Nanobody designs against a DUF479 domain-containing protein

The target was a DUF479 domain-containing protein from a Saprospiraceae bacterium.

Target sequence: MNFLAHFLLVQHNESWIVGNYIADFIKGNAIYAYPADVQEGIRVHRAIDTFTDQHPVVLQGVRRLRERHSKYSPVLVDVYYDYVLSLHWDKYTDQELLDFTRSMYAVLESHAALLPESFQRRLELMIADDWLMRYTNLEGLEEAFHRIKRRASKPELFDRAVDSLLAHLPALEEEFQLFFPELMVEVEVTARERPGG

Starting nanobody, numbered sequentially along the chain: QVQLQESGGGLVQAGGSLRLSCAASGSKIENYVNGWYRQAPGKQRELVAAIVPTGRTLYANSVKGRFTISRDNAANTVYLQMNSLKPEDTAVYYCNVETLKQVLTGSGYWGQGTQVTVSS

In silico complex, binder last:
Amino acid sequence: MNFLAHFLLVQHNESWIVGNYIADFIKGNAIYAYPADVQEGIRVHRAIDTFTDQHPVVLQGVRRLRERHSKYSPVLVDVYYDYVLSLHWDKYTDQELLDFTRSMYAVLESHAALLPESFQRRLELMIADDWLMRYTNLEGLEEAFHRIKRRASKPELFDRAVDSLLAHLPALEEEFQLFFPELMVEVEVTARERPGG
Amino acid sequence: QVQLQESGGGLVQAGGSLRLSCAASGSKIENYVNGWYRQAPGKQRELVAAIVPTGRTLYANSVKGRFTISRDNAANTVYLQMNSLKPEDTAVYYCNVETLKQVLTGSGYWGQGTQVTVSS
């Protein structure tokens, strides 16, 4: 799952939103430089990814893509699932998609002082390029895959990634609607904790 | 609108079993995420088990293999079979029903709770 899905799942806790934003860039003991509630958000992000990566329904979608996209098939499914979430947004929340993305950027900006300068510049780029909305349409997905493959060791494995999405969209939609309710409930154990008494 | 009533709690020795029931009225629970939560004194409420509308089940790690959630759609009732009970399972148990949107907000319907006490 990418940022859109992660932020939807943790939106009730601003520190968890921050933790989910930085989680992919934090390694080893660097996690301990952040407040405890941000550390929890990083752990929740990793738990979401672990649950997703091991889920039989998700793996079915990954296997379908393997012949054309090989080792990058999990990366494609992660991007595709944010797109599928955006197509069915009204099923999972009453918030408007655009308003949600703006509120997430506002939360991240309000906590920017917690972040190293490099993350602050990265946040400015994220907002300016509207990364959360980029995965919500096919033109944005083309741009996203073009950017991703420039960093890949085998960029040809991203060729026709949007064509693969369109060819398999009904199957991906069916898989997502089985998978995502289970993920929502799995996050429940951590996302619904009440402050201690 | 949706009303929930838990029953089946009580006092039991460690290693024993209890079966909790949550009878619902006002809506068909098969269209909701159905959950059992528990709250021990001085602790936060935690999810124990859930069943999604498709019928798939999820469990907290602390109860896997010991507890089973099930749903009887004709009776509009969800159950929690609790086996191999331990003193740390002592808590008030609540049933809960939520639409997918309510899962995100925690704003679903709750029962009044039923006490489970496991003596050593």

All structures and effects on binding reported here came from computation, not experiment.

Design 1. The starting nanobody received R56Y in CDR2 and E98R in CDR3. R56 had formed a salt bridge with target E182, while E98 had no stable contact. Predicted affinity improved, making this variant the current lead. Y56 packed against target F51, E182 and E186 and hydrogen-bonded to E186. R98 formed a salt bridge with target E188, despite the nearby positive charge of target R192. The broader contact of the ring or the new charge pair could each have helped.

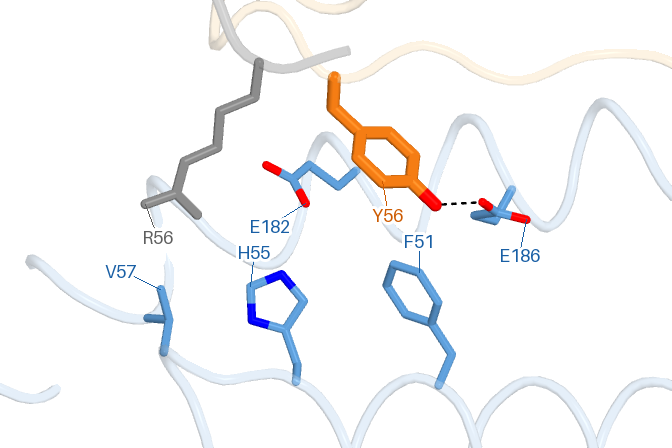
R56Y with target F51, E182 and E186, showing the old side chain in gray, the new one in orange and target residues in blue. Here and below, any dashes link polar atoms that lie close in one sampled model; some don't hold up in repeat predictions, and the text doesn't count them.

Design 2. V52I lengthened a CDR2 side chain that had rested on target V185. The model classed the variant as affinity-enhancing, and it became the current lead. I52 kept V185 and also reached target P181 and E182. The extra methylene probably filled space along this helix, outweighing the loss of a hydrogen bond from binder T54 to target E182.

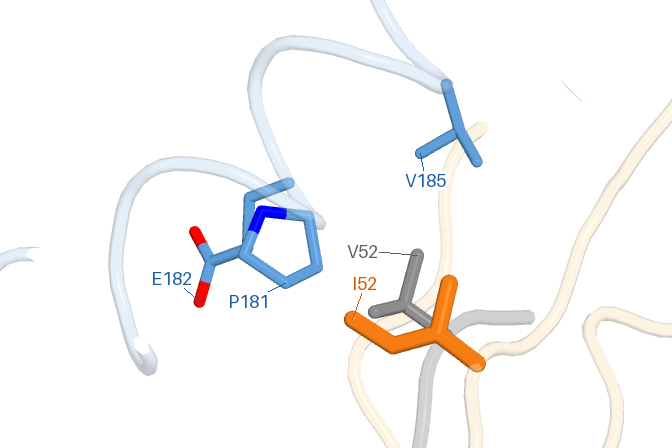
V52I with target P181, E182 and V185.

Design 3. Y59H in CDR2 was combined with L104S and G106Q in CDR3. L104 had packed against target L8, L9 and M184, Y59 had only grazed target V189, and G106 had no lasting contact. The predicted consequence was weakened binding. None of the new residues held a contact, the nanobody shifted, and its V103 left target M184. Removing leucine from a hydrophobic patch was the likeliest cause, though it was not tested alone.

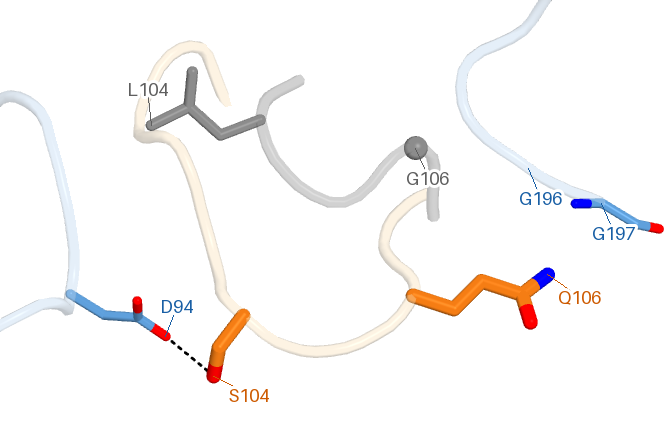
L104S and G106Q with target D94, G196 and G197, the old binder overlaid on the new pose.

Design 4. The substitutions were Y59F, R98S and V103A. Y59 had brushed target V189, R98 had paired with target E188, and V103 had lain against target M184. By the model's reckoning, this was a far weaker binder than the current lead. F59 remained peripheral, S98 had no stable partner, and A103 only skimmed target E188. Losing the methionine contact and the salt bridge together may explain the drop.

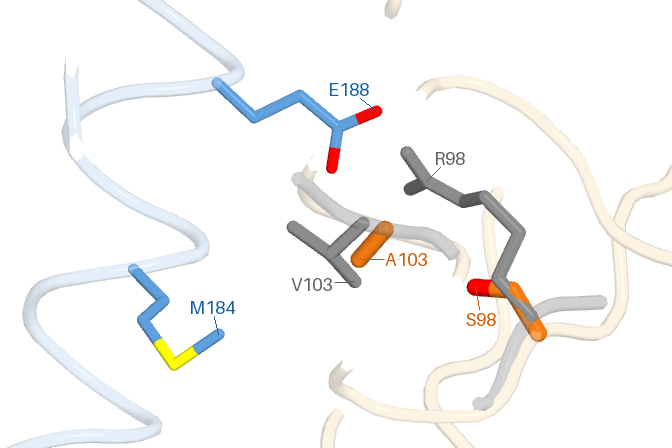
V103A and R98S with target M184 and E188.

Design 5. K101R changed a CDR3 lysine that had hydrogen-bonded to the backbone of target D90, packed along K91, Y92, T93 and D94, and formed a salt bridge with D94. Against the current lead, predicted binding was about equivalent, and the substitution was not kept. Arginine reproduced all these interactions, suggesting that either long, positively charged side chain suited the site.

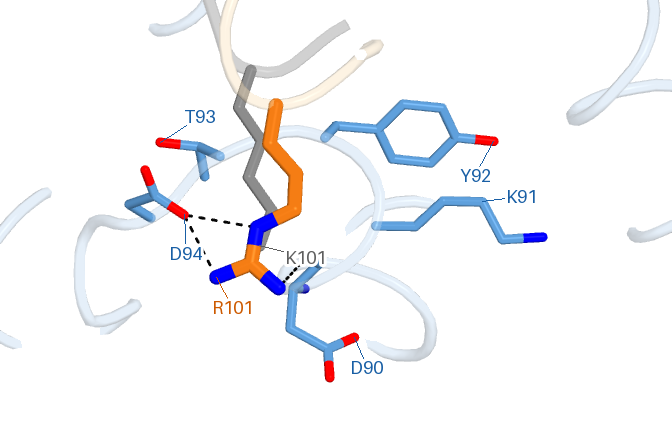
K101R with target D90 through D94.

Design 6. V33N in CDR1 accompanied Y56G and R98N. V33 had packed on target V185, Y56 had contacted target E182 and E186, and R98 had paired with target E188. Computed affinity declined sharply. N33 made only marginal contact with V185, while G56 and N98 held none. Binder I52 and V103 also lost target P181 and M184, respectively. The cost probably reflected thinner contact along the helix and could not be assigned to one substitution.

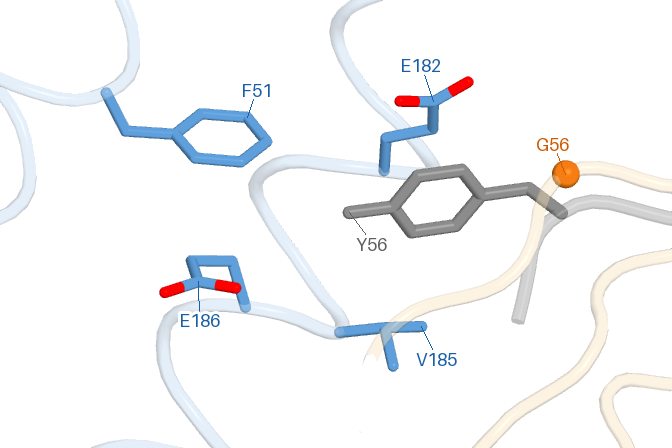
Y56G with target F51, E182, V185 and E186.

Design 7. L100R, K101R and L104I all fell in CDR3. L100 had packed against target Y92, P181 and M184, K101 against the target's D90–D94 stretch, and L104 against target L8, L9 and M184. The prediction marked the variant as strongly affinity-lowering. The model could not place the nanobody with confidence, so no new contacts could be read. K101R had been tolerated alone, which cast suspicion on the charge introduced at the hydrophobic site of L100, the altered branching at 104, or both.

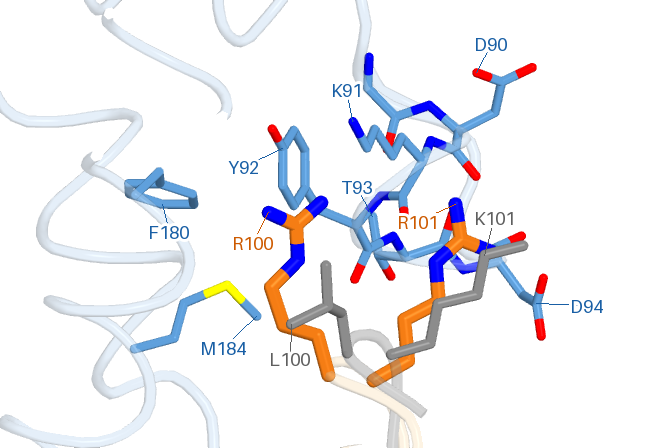
L100R and K101R with target W89 through D94, F180 and M184, the variant overlaid on the earlier design's pose.

Design 8. Y56S removed the ring that had packed on target E182 and hydrogen-bonded to E186. The expected consequence was roughly preserved binding, and the current lead stayed in place. S56 still touched E182 and now hydrogen-bonded to it, which may have compensated for the lost ring and its bond to E186.

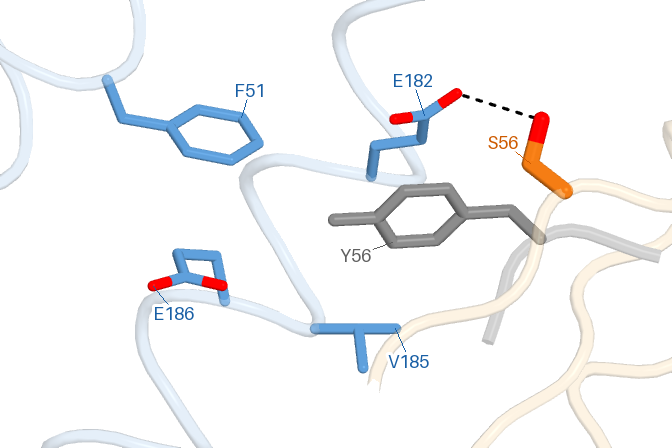
Y56S with target F51, E182, V185 and E186.

Design 9. Y56N was paired with K101Q. Y56 had engaged target E182 and E186, while K101 had bonded to the target's D90 backbone and D94 side chain. The model rated this a weaker binder than the current lead. N56 hydrogen-bonded to E182, much as serine had. Q101 kept the backbone bond but lost the salt bridge and the packing on target K91. The missing charge was a plausible cause, although asparagine may have contributed.

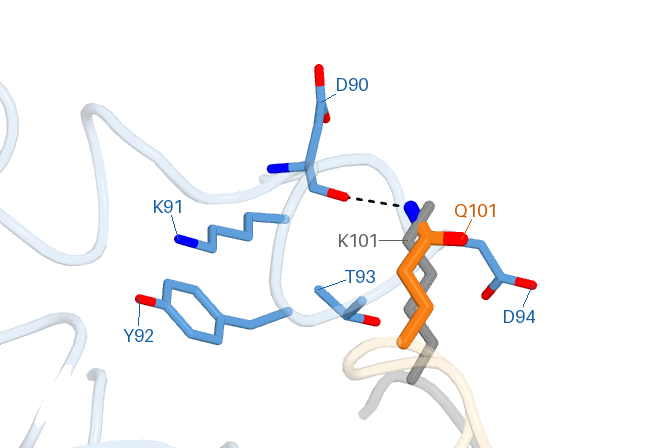
K101Q with target D90 through D94.

Design 10. K101F put an aromatic ring in place of the lysine that had lain along target D90–D94. Compared with the current lead, predicted binding was much weaker. F101 packed along the same stretch but could form neither the hydrogen bond to D90 nor the salt bridge with D94. Covering this site was evidently no substitute for satisfying its polar groups.

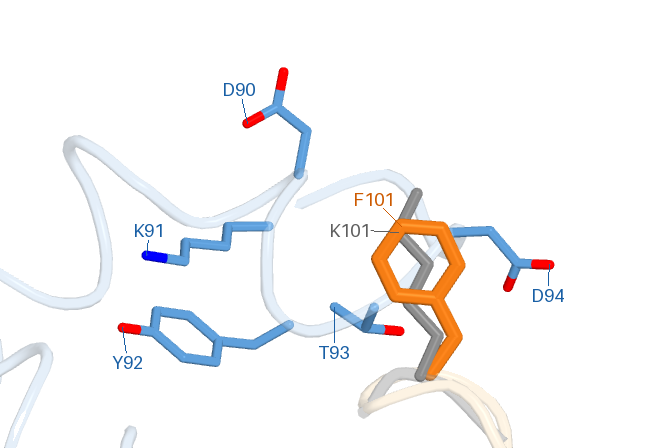
K101F with target D90 through D94.

Design 11. Y56F and L58S in CDR2 were combined with R98K. Y56 had contacted target E182 and E186, L58 had packed on target V185, E186 and V189, and R98 had paired with target E188. Modelled affinity rose, and all three substitutions entered the current lead. F56 packed against target F51 and E182, S58 hydrogen-bonded to E186, and K98 had no stable contact. Serine apparently took over the polar role of the tyrosine hydroxyl while the ring settled against F51. No substitution was isolated, but the salt bridge to E188 appeared dispensable in this combination.

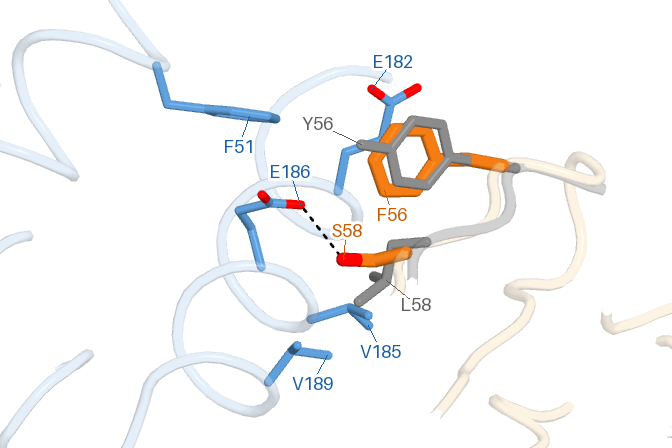
L58S and Y56F with target F51, E182, V185, E186 and V189.

Design 12. F56L exchanged the ring resting on target F51 and E182 for a branched aliphatic side chain. The variant was predicted to be strongly affinity-lowering. L56 kept E182 but lost F51, the nanobody moved, and its I52 lost target P181. A new salt bridge between binder K98 and target E188 did not make up the difference. Leucine probably failed because it offered neither the ring's packing nor the hydrogen bond that serine had supplied in an earlier background.

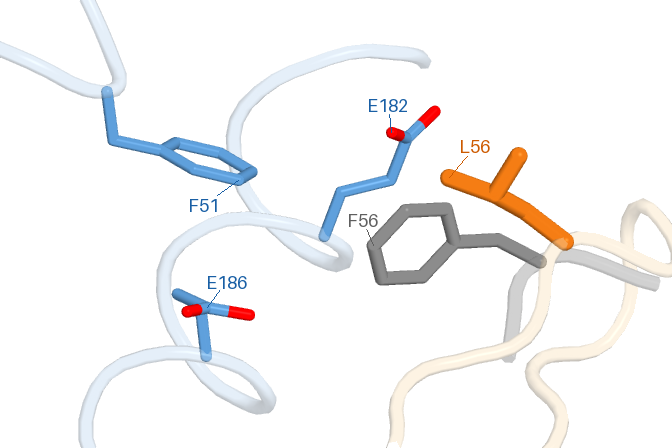
F56L with target F51, E182 and E186.

Design 13. T105Y enlarged a CDR3 residue that had no persistent contact with the target. The computed consequence was essentially preserved binding, and the substitution was not carried forward. Y105 only brushed target Q11, so the added bulk probably lay too far out to matter.

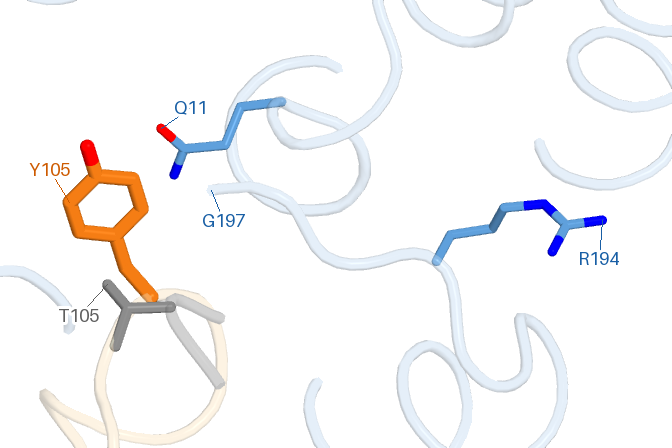
T105Y with target Q11, R194 and G197.

Design 14. F56D came with G106S. F56 had packed against target F51 and E182, whereas G106 had no stable contact. In the model's estimate, the variant bound more weakly than the current lead. D56 lost F51 and placed a negative charge beside E182, while S106 gained no partner. Binder I52 and L104 also lost target P181 and L8, respectively. Repulsion and the missing ring were the likeliest causes, though G106S could not be excluded.

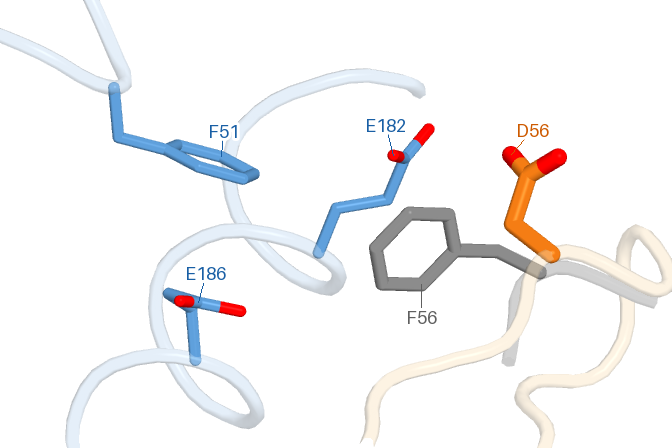
F56D with target F51, E182 and E186.

Design 15. A50M and S58W in CDR2 were combined with V103L in CDR3. A50 had grazed target V185, S58 had hydrogen-bonded to target E186, and V103 had packed on target M184. Relative to the current lead, predicted binding was weaker. All three larger side chains packed on V185, but the bond to E186 disappeared. The nanobody shifted, its I52 lost V185, and its framework L47 left target E188 and V189. Crowding around V185 may have displaced better-fitting contacts.

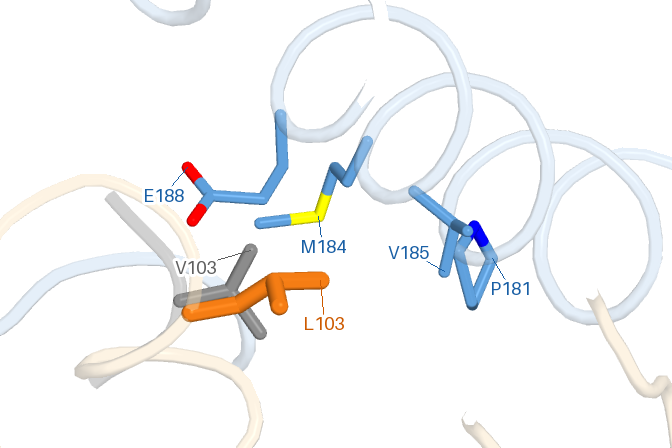
V103L with target P181, M184, V185 and E188.

Design 11 was the best overall, differing from the start by V52I, R56F, L58S and E98K. It was predicted to bind far better than the starting nanobody, with a confidently modelled interface.

Final sequence: QVQLQESGGGLVQAGGSLRLSCAASGSKIENYVNGWYRQAPGKQRELVAAIIPTGFTSYANSVKGRFTISRDNAANTVYLQMNSLKPEDTAVYYCNVKTLKQVLTGSGYWGQGTQVTVSS

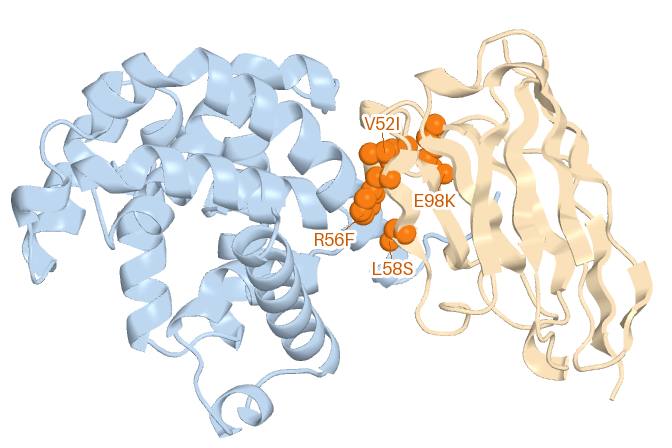
The final complex, with the target in pale blue, the binder in pale orange and side chains that differ from the start as orange spheres.

The predictions favored hydrophobic coverage of the target helix running through P181–V189, with polar partners at specific sites. In CDR3, L100, V103 and L104 surrounded target M184, with L100 also reaching Y92 and P181, and L104 reaching L8 and L9. Every variant that changed these binder residues fared worse, though always with other substitutions present. Binder position 101 called for lysine or arginine to engage both the target's D90 backbone and D94.

In CDR2, the predictions favored isoleucine over valine at 52, against target P181, E182 and V185. The best combination placed phenylalanine at 56 against target F51 and serine at 58 to hydrogen-bond with E186, while framework L47 covered target E188 and V189. Binder 98 needed no steady salt bridge in that setting, and tyrosine at 105 added little. The predictions argued against an uncharged residue at 101, leucine or a negative charge at 56, small or charged replacements for the hydrophobic CDR3 residues, and several bulky additions at once around target V185.